# Fitting an antibody to an HPr family phosphocarrier protein

How does a binder cover exposed methionine, phenylalanine and valine side chains while satisfying the polar groups around them? This site on an HPr family phosphocarrier protein from Eubacteriales poses that problem. Its helices present greasy side chains and a charged lysine, and the neighbouring loops offer hydroxyls, a carboxylate and backbone groups that need hydrogen bonds from either water or a partner.

Target sequence: MRTCKILLNTVTDVKEFVSLVSGCTYEVGLVSGRYSVNAKSIMGVFSLDLSKPVTLCAHFDDTDRLFAELRKFKVA

Starting antibody Fv: VH: EVQLVESGGGLVQPGGSLRLSCEASEIPKDDLFMNWVRQAPGKGLEWVSIILLMGLTKYADSVKGRFTISRDNSKNTMYLQMNSLRAEDTAVYYCARHSVEEPKLFWGQGTLVTVSS VL: QSVLTQPPSVSAAPGQKVTISCSGSSSDENWLGASWYQQLPGTAPKLLIYDDDKRESGIPDRFSGSKSGTSATLGITGLQTGDEADYYCGTWKLRKRRAVFGGGTKLTVL

Backbone model:
């Protein structure tokens, strides 16, 4: 399992993010505080407090391509 | 096809209470997003309350502190407990459900609440 | 202020085309997607269009939607007397984490 923090500022960011992770065959989750949602579920993502960074959890060993494509959302 | 049926509306005096119910026709999974939306006579749609995924609740400022949304997943039922009712709460109350996969609302047929002396 | 703005009414003759506008705040990137609902007299709202331009199952192709900037548009062609109704736009607002609606537009078919 690999993690990073991302920030989804706009509806466009969320739509692009969900489209990206929906192409993954493995599980991808988002965590905000005690809440956890399926990152492939757009309404699940919108239920989180997106005014602050959220933690992405990818449940696969070979996620280099995903994390490269996530760079535009990553928090430094 | 999921159908939503509201009940519990009626005539109540100012300061009174009512409990509305919204029953879904199918047993939903963990992604049940449910709203209450109301429409005063001759007026537009006004969002009232939502219960989000994971059970987080939100309320319109006009009802906050007086109304409580809840759900019982074993009965496929959402509730709206309305306390300290005022004349301006008079409306048809609709239950409306989100699809988790697509951003669209499906509506029940509504239940009328009349707050009058 | 967070309410979506619609014209109060529009009218057109049978067979003609009409459009109904829906304008939001300058923060249009916070729209999940525009949706449109038809409310016939004495009935609940019925979904027509979602995600800006997608028709719900069973909705005729003479109903269409589009979005540009902070504005969404419902188009209805080949107007029929049965289209006389109130029409509402709606969306999900990212920061509010809830639905918001327009004030409604009464369509009269003359």
């Amino acid at each position: 399992m690999r993690t990073c923090k991302i920030l989804l500022n706009t509806v466009t960011d969320v739509k692009e993010f969900v489209s990206l992770v929906s192409g993954c065959t493995y599980e991808v989750g988002l965590v905000s505080g005690r809440y956890s949602v399926n990152a492939k579920s757009i309404m699940g993502v919108f239920s989180l407090d997106l005014s602050k960074p959220v933690t992405l959890c990818a449940h696969f060993d070979d996620t280099d391509r995903l994390f490269a494509e996530l760079r535009k959302f990553k928090v430094a | 096809e999921v159908q939503l049926v509201e009940s519990g509306g009626g005539l109540v005096q100012p300061g009174g209470s009512l409990r509305l119910s919204c029953e879904a026709s199918e047993i939903p999974k963990d992604d049940l997003f449910m709203n209450w939306v109301r429409q005063a006579p001759g007026k537009g749609l006004e969002w009232v309350s939502i219960i989000l995924l994971m059970g987080l609740t939100k309320y319109a400022d006009s009802v906050k502190g007086r109304f409580t949304i809840s759900r019982d997943n074993s009965k496929n039922t959402m509730y709206l407990q309305m306390n300290s009712l005022r004349a301006e709460d008079t409306a048809v109350y609709y239950c409306a459900r989100h699809s988790v996969e697509e951003p669209k609302l499906f509506w029940g047929q509504g239940t009328l609440v009349t707050v009058s002396s | 202020q967070s309410v979506l703005t619609q014209p109060p009414s529009v009218s057109a003759a049978p067979g003609q085309k009409v459009t109904i506008s829906c304008s939001g705040s300058s923060s249009d990137e916070n729209w999940l997607g525009a949706s449109w609902y038809q409310q016939l007299p004495g009935t609940a709202p019925k979904l027509l269009i979602y995600d800006d331009d997608k028709r719900e199952s069973g909705i005729p192709d003479r109903f269409s939607g589009s979005k540009s900037g902070t504005s969404a548009t419902l188009g209805i062609t080949g107007l029929q007397t049965g289209d006389e109704a109130d029409y509402y736009c709606g969306t999900w607002k990212l920061r509010k984490r809830r639905a918001v609606f327009g004030g409604g537009t009464k369509l009269t078919v003359l």

All structures and binding outcomes here are computed predictions, not measurements. Residues are numbered sequentially along each chain, without an antibody numbering scheme. Each design is made from, and compared with, the best one so far, called the parent sequence.

## Heavy-chain Val100Leu

Is the heavy-chain Val100Leu design predicted to be a poorer binder than the parent sequence?

No, it is predicted to be about equivalent. This CDR-H3 valine only grazes target Ser41, Ile42 and Met43, and leucine only grazes Met43. The extra carbon seems to bury little more surface, and the parent sequence stays.

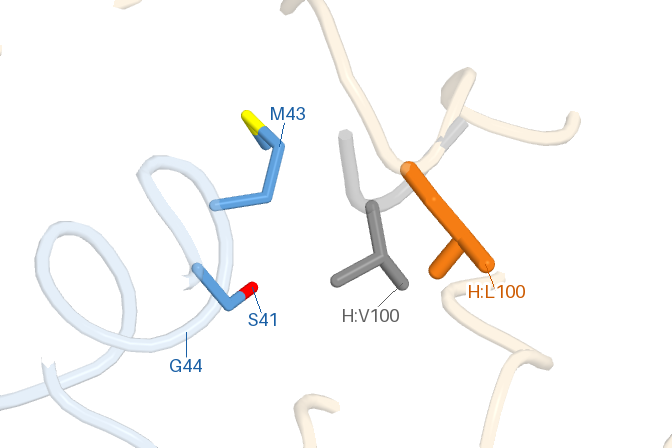
Heavy-chain Val100Leu, with the old side chain gray, the new one orange, and target Ser41, Met43 and Gly44 blue. Only one of the repeated predictions is pictured each time, with dashes for its possible hydrogen bonds; a bond that most other predictions lack is treated as absent in the text.

## Heavy-chain Asp31Phe + Glu101Ser + light-chain Trp92Phe

If these changes were the only differences from the parent sequence, would predicted binding remain the same?

No, it is predicted to decrease. In the parent sequence, heavy-chain Asp31 has no lasting contact, heavy-chain Glu101 brushes target Ile42, and light-chain Trp92 in CDR-L3 lies against target Met43 and Phe46. The new design cannot be placed reliably on the target. Shrinking the tryptophan is the likeliest cause, though this design does not isolate it. None of the changes is kept.

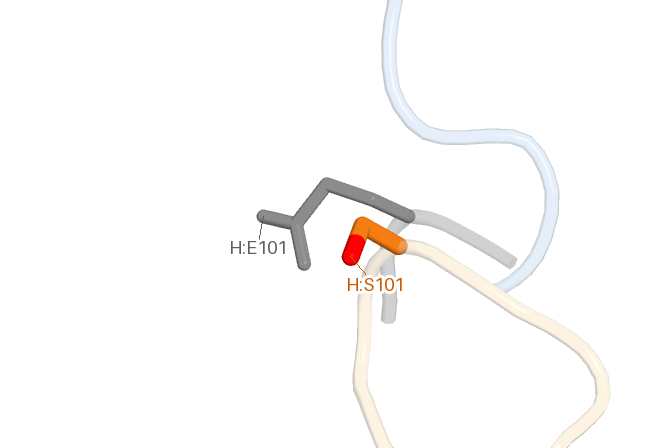
Heavy-chain Glu101Ser, with no target residue near enough to be drawn.

## Heavy-chain Asp31Phe + Phe33Ile + Val100His

Is this combination an upgrade?

Yes, it is a predicted upgrade, and it becomes the parent sequence. In CDR-H1, position 31 still has no lasting contact, while Ile33 keeps the phenylalanine's contact with target Met43 and gives up target Ser47. In CDR-H3, His100 skims target Ser41 and Met43, and the unchanged Pro103 now rests against Met43.

A smaller, branched side chain at position 33 may let the heavy-chain loops close around the flexible methionine, but no single change can take the credit.

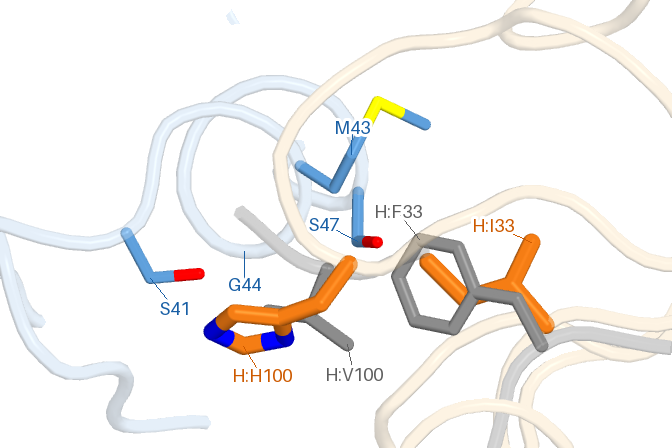
Heavy-chain Phe33Ile + Val100His beside target Ser41, Met43, Gly44 and Ser47.

## Light-chain Trp92Phe

Would light-chain Trp92Phe strengthen the modelled grip on the target?

No, it greatly weakens the predicted grip. Tryptophan spans target Met43 and Phe46, whereas phenylalanine holds no steady contact. Heavy-chain Pro103 also leaves Met43, and light-chain Glu29 loses its contact with target Thr10 and its backbone hydrogen bond to target Val11.

A broad indole suits both methionine sulfur and a neighbouring aromatic ring, and the smaller phenyl ring probably covers them less well. Trp92 stays.

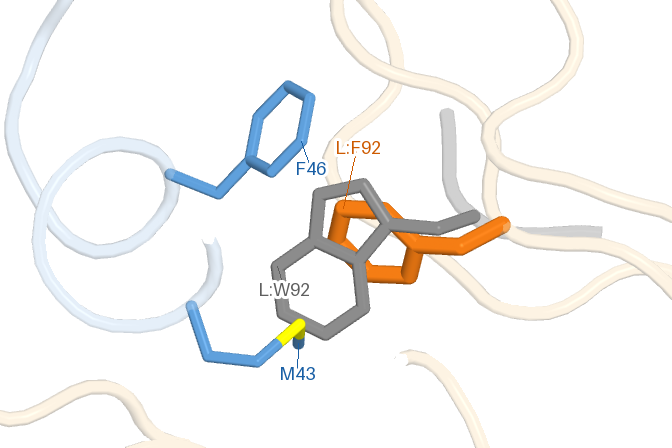
Light-chain Trp92Phe with target Met43 and Phe46.

## Heavy-chain Asp30Glu + Met54Gln + light-chain Trp92Phe

How does this design compare with the parent sequence?

It is predicted to underperform by a wide margin. Heavy-chain position 30 has no regular partner with either acid. In CDR-H2, Met54 leans on target Tyr35. Glutamine keeps that contact, reaches target Leu48, and hydrogen-bonds to target Ser32 and the backbones of Ser32 and Asp49.

Light-chain Phe92, however, again lets go of target Met43 and Phe46. The new polar bonds apparently cannot make up for the missing indole, and the design is dropped.

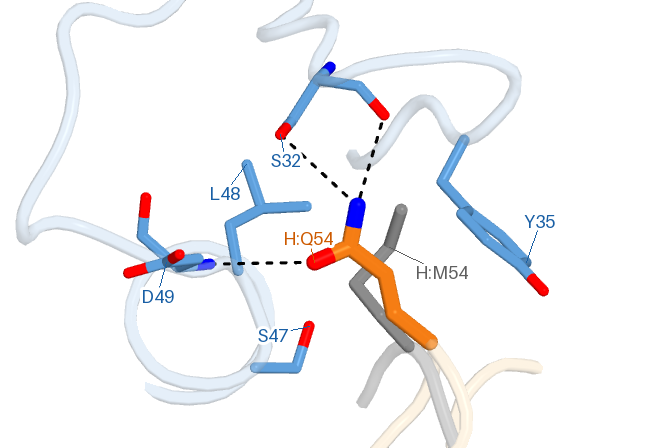
Heavy-chain Met54Gln near target Ser32, Tyr35, Leu48 and Asp49, with the old binder laid onto the new pose.

## Heavy-chain Met54Gln + Glu102Ser + light-chain Trp92Phe

Is this design a gain, a loss or neutral for predicted binding?

It is a predicted loss. Heavy-chain Gln54 again supplements the methionine's contact at target Tyr35 with hydrogen bonds to target Ser32 and the Asp49 backbone. Heavy-chain position 102 remains marginal, with serine brushing target Ile42 as well as Met43.

Light-chain Phe92 is disengaged, and the salt bridge from light-chain Asp51 to target Lys15 disappears. The setback is smaller than with Trp92Phe alone, but neither heavy-chain change can be singled out for softening it. The parent sequence stands.

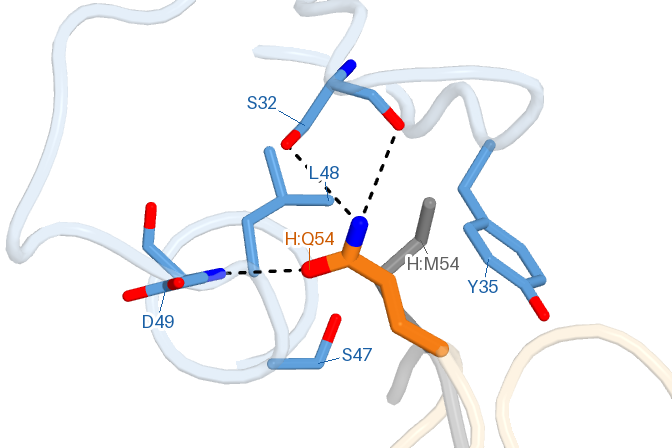
Heavy-chain Met54Gln with target Ser32, Tyr35, Leu48 and Asp49, the old binder overlaid on the new pose.

## Heavy-chain Leu53Val + Glu101Ile + light-chain Arg97Lys

Is this design expected to be a poorer binder than the parent sequence?

Yes, it is predicted to be far poorer. Beforehand, heavy-chain Leu53 touches target Val37, and heavy-chain Glu101 skims target Ile42 and Met43. Light-chain Arg97, in CDR-L3, hydrogen-bonds to the backbone of target Ser47 and lies along Leu48 and Asp49. No dependable complex emerges afterwards, so contacts cannot apportion the blame. All the changes are discarded.

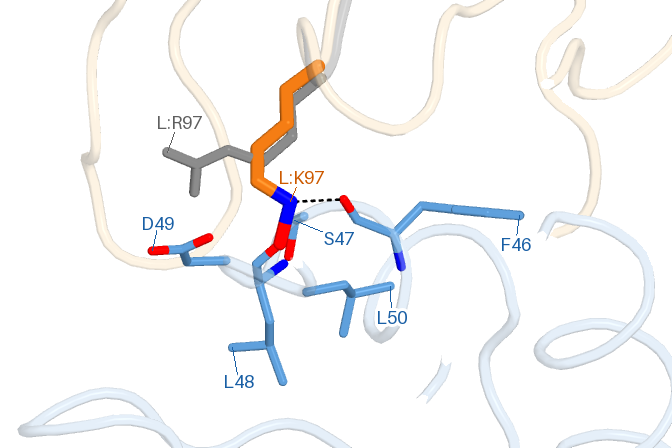
Light-chain Arg97Lys beside the target stretch from Phe46 to Leu50.

## Light-chain Arg97Lys

If light-chain Arg97Lys were the only difference from the parent sequence, would predicted binding remain the same?

No, it is predicted to fall sharply. Arginine's hold on target Ser47, Leu48 and Asp49 gives way to an uncertain placement of the whole antibody. Lysine keeps the positive charge, so charge alone seems insufficient. Arginine's longer reach and flat guanidinium probably let it bond to the backbone while lying against the loop. Arg97 is retained.

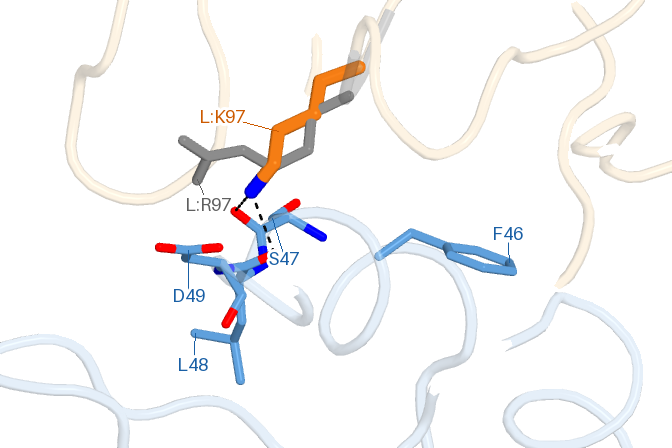
Light-chain Arg97Lys with target Phe46, Ser47, Leu48 and Asp49.

## Heavy-chain His98Leu

Is heavy-chain His98Leu an upgrade?

No, it is a predicted downgrade. Both side chains at this CDR-H3 position meet target Met43. Around them, heavy-chain Pro103 loses that methionine and light-chain Leu32 gains it, while light-chain Arg95 trades a hydrogen bond to target Asn9 for one to the Leu50 backbone.

These exchanges do not clearly explain the result. A greasier neighbour for methionine is not automatically a better one, and His98 stays.

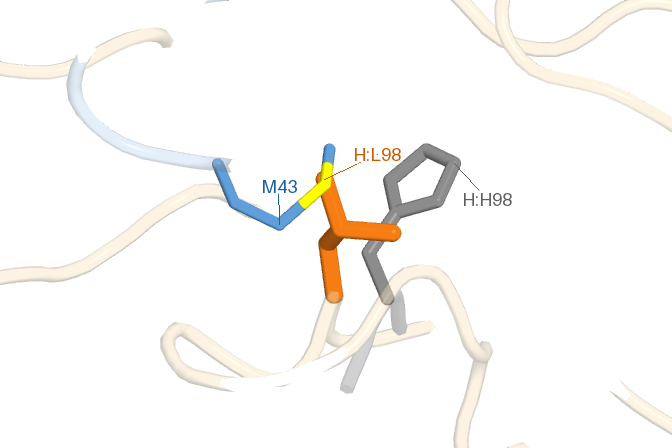
Heavy-chain His98Leu next to target Met43.

## Light-chain Trp31Ile + Arg95Ser + Arg97Lys

Would these changes strengthen the modelled grip?

No, the predicted grip is much weaker. In the parent light chain, Trp31 grazes target Val11, Arg95 hydrogen-bonds to target Asn9 and touches Ser51, and Arg97 holds the target Ser47 backbone. The new complex is too uncertain to read. Serine is probably too short to stand in for Arg95, but Arg97Lys alone does comparable damage, so the cost of the other changes is unknown. Nothing is carried forward.

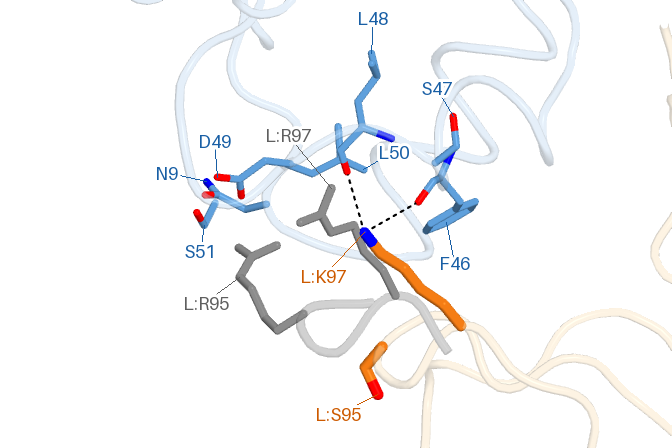
Light-chain Arg95Ser + Arg97Lys with target Asn9 and the stretch from Phe46 to Ser51.

## Light-chain Trp31Leu

How does light-chain Trp31Leu fare against the parent sequence?

It is predicted to roughly match it. This CDR-L1 tryptophan makes only glancing contact with target Val11, and leucine makes none that lasts. Light-chain Glu29 loses target Thr10 and Val11, and light-chain Arg95 loses its bond to the target Asn9 backbone, at no evident cost. Unlike Trp92, this tryptophan appears peripheral. With no advantage to the change, the parent sequence remains.

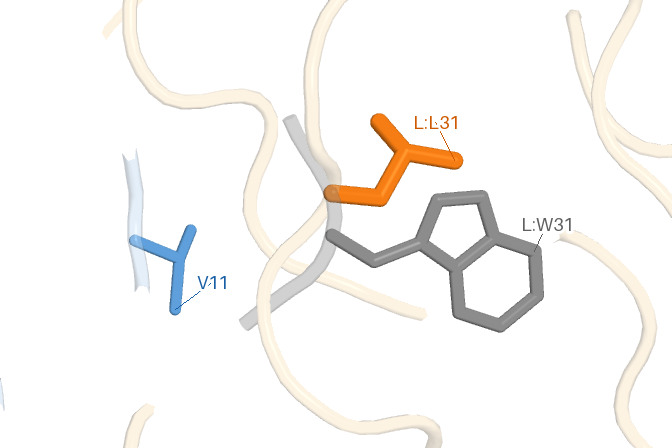
Light-chain Trp31Leu near target Val11.

## Heavy-chain Ile33Thr + Met54Ser + Leu56Met

For predicted binding, does this design count as a gain, a loss or neutral?

It counts as a predicted loss. On the heavy chain, Ile33 sits against target Met43, which the more polar threonine scarcely reaches. Met54 and Leu56 both contact target Tyr35, and neither replacement does. Instead, Ser54 bonds to the target Ser47 backbone and touches Leu48 and Asp49, while Met56 brushes Asp49.

The antibody shifts and loses its salt bridge to target Lys15. Reduced nonpolar cover of target Tyr35 may contribute, though the changes cannot be separated. They are set aside.

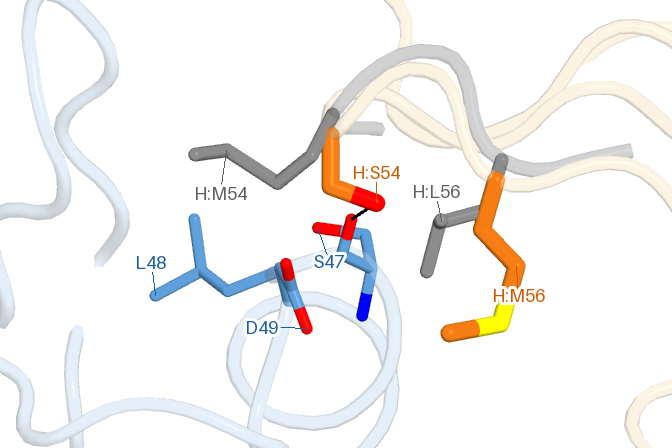
Heavy-chain Met54Ser + Leu56Met near target Ser47, Leu48 and Asp49, with the old binder laid onto the new pose.

## Light-chain Arg97Phe

Is the light-chain Arg97Phe design predicted to be a poorer binder than the parent sequence?

Yes, it is a far poorer predicted binder. Where arginine engages target Ser47, Leu48 and Asp49, phenylalanine yields no trustworthy arrangement. Its ring is flat but cannot donate a hydrogen bond. Together with the lysine result, this suggests that the site needs arginine's shape and polarity at once, and Arg97 stays.

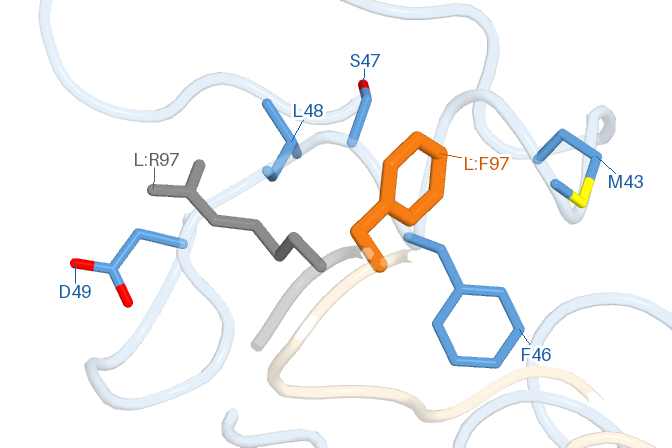
Light-chain Arg97Phe with target Met43 and the stretch from Phe46 to Asp49.

## Heavy-chain Leu56Lys + light-chain Glu29Ile + Arg97Lys

With only these differences from the parent sequence, would predicted binding remain the same?

No, it is expected to drop steeply. Before the changes, heavy-chain Leu56 rests on target Tyr35, light-chain Glu29 meets target Thr10 and Val11, and light-chain Arg97 bonds to the target Ser47 backbone. Afterwards the antibody has no reliable position. Losing the arginine could account for this, so the design says little about the other positions and is not kept.

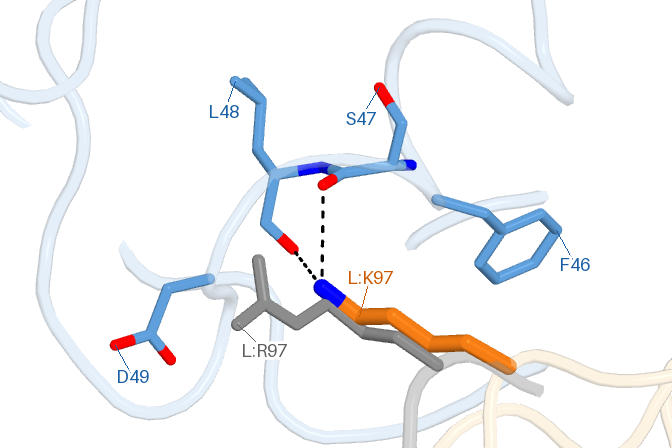
Light-chain Arg97Lys alongside target Phe46, Ser47, Leu48 and Asp49.

## Heavy-chain Leu52Phe + Pro103Thr + light-chain Leu94Pro

Is this set of changes an upgrade?

No, it is a large predicted downgrade. Heavy-chain Leu52 only skims target Ser47, whereas phenylalanine presses against Phe46 and Ser47. Heavy-chain Thr103 keeps the proline's contact with target Met43. In CDR-L3, Pro94 keeps the leucine's contact with target Phe46 but exchanges Thr10 for Val11.

The antibody moves, and the salt bridge to target Lys15 breaks. Proline may distort the loop carrying light-chain Trp92 and Arg97, or the added ring may displace the binder, but neither is tested alone. The parent sequence is unchanged.

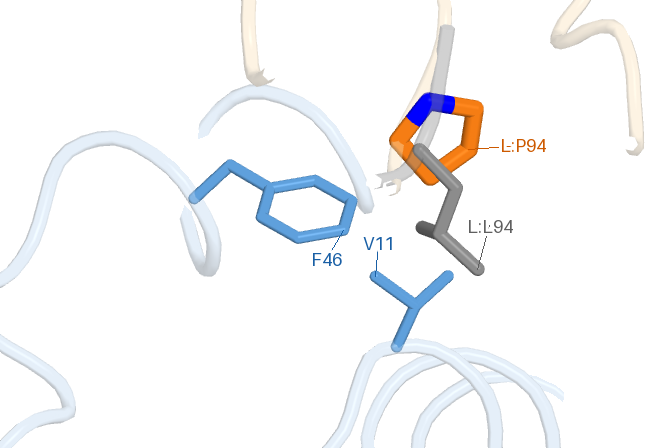
Light-chain Leu94Pro with target Val11 and Phe46, the old binder overlaid on the new pose.

## Light-chain Leu32Ala

Would light-chain Leu32Ala strengthen the modelled grip?

Yes, it greatly strengthens predicted binding, and this design becomes the parent sequence. In CDR-L1, alanine touches target Val11 and Phe46, just as leucine does. Light-chain Asn30 takes over target Thr10 from Glu29, while the hydrogen bonds from light-chain Glu29 to target Val11 and from light-chain Arg95 to the target Asn9 side chain are lost.

The contacts alone do not explain so large a gain. One inference is that leucine crowds this patch, while a methyl group covers it and lets the surfaces settle together.

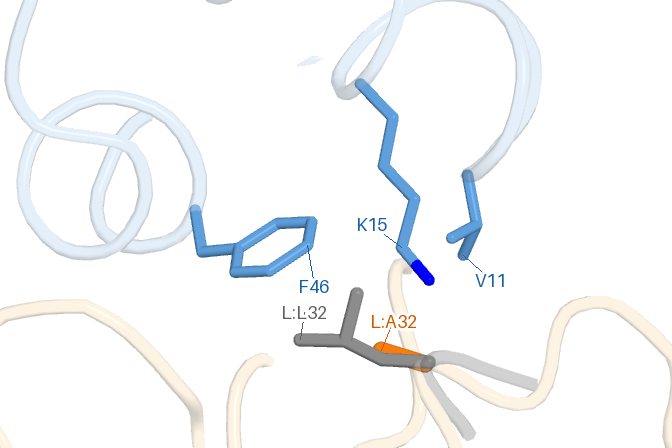
Light-chain Leu32Ala with target Val11, Lys15 and Phe46.

## Heavy-chain Met54Gln + Ser99Thr + light-chain Trp92Phe

How does this combination compare with the parent sequence?

It is predicted to underperform severely. Heavy-chain Gln54 keeps target Tyr35 and adds a hydrogen bond to the Ser36 backbone, while heavy-chain position 99 grazes target Met43 before and after. Light-chain Ala32 loses target Val11.

This time light-chain Phe92 does retain target Met43 and Phe46, so the contacts give no clear explanation. Given the isolated Trp92Phe result, the smaller ring may fill the space poorly even when it touches the same partners. The changes are not adopted.

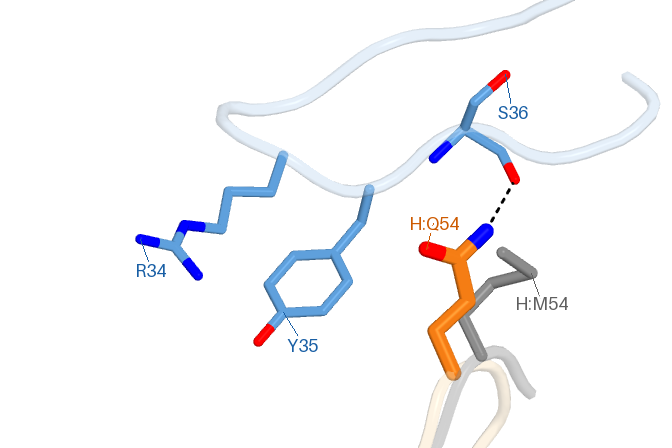
Heavy-chain Met54Gln beside target Arg34, Tyr35 and Ser36.

## What this target wants from a binder

The best design carries heavy-chain Asp31Phe + Phe33Ile + Val100His + light-chain Leu32Ala. It is predicted to bind far better than the starting antibody, with moderate confidence in the modelled interface.

Final sequence: VH: EVQLVESGGGLVQPGGSLRLSCEASEIPKDFLIMNWVRQAPGKGLEWVSIILLMGLTKYADSVKGRFTISRDNSKNTMYLQMNSLRAEDTAVYYCARHSHEEPKLFWGQGTLVTVSS VL: QSVLTQPPSVSAAPGQKVTISCSGSSSDENWAGASWYQQLPGTAPKLLIYDDDKRESGIPDRFSGSKSGTSATLGITGLQTGDEADYYCGTWKLRKRRAVFGGGTKLTVL

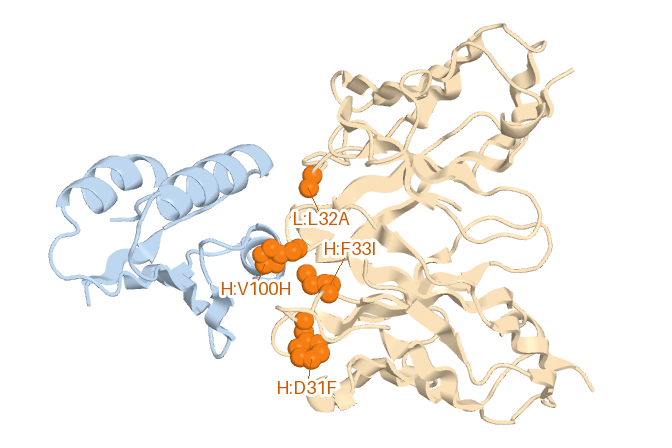
The whole final complex, with the target pale blue, the binder pale orange and the side chains that differ from the start as orange spheres.

The predictions favor a closely fitted, largely nonpolar cover for target Met43 and Phe46. Light-chain Trp92 spans both, heavy-chain Ile33, His98 and Pro103 surround the methionine, and light-chain Leu94 and a small Ala32 meet the phenylalanine. Beside this patch, they strongly favor arginine at light-chain position 97, bonded to the target Ser47 backbone. Heavy-chain Met54 on target Tyr35, light-chain Asp51 on target Lys15 and light-chain Arg95 on the target Asn9 backbone complete the rim, although none is tested alone.

The predictions argue against phenylalanine at light-chain 92, lysine or phenylalanine at light-chain 97, and leucine at either light-chain 32 or heavy-chain 98. They tolerate leucine at the lightly engaged heavy-chain 100 and light-chain 31 without rewarding it. Overall they favor preserving the central tryptophan and arginine and adjusting side-chain size around the nonpolar patch, since added hydrogen bonds at the rim do not rescue any design here that gives up that tryptophan.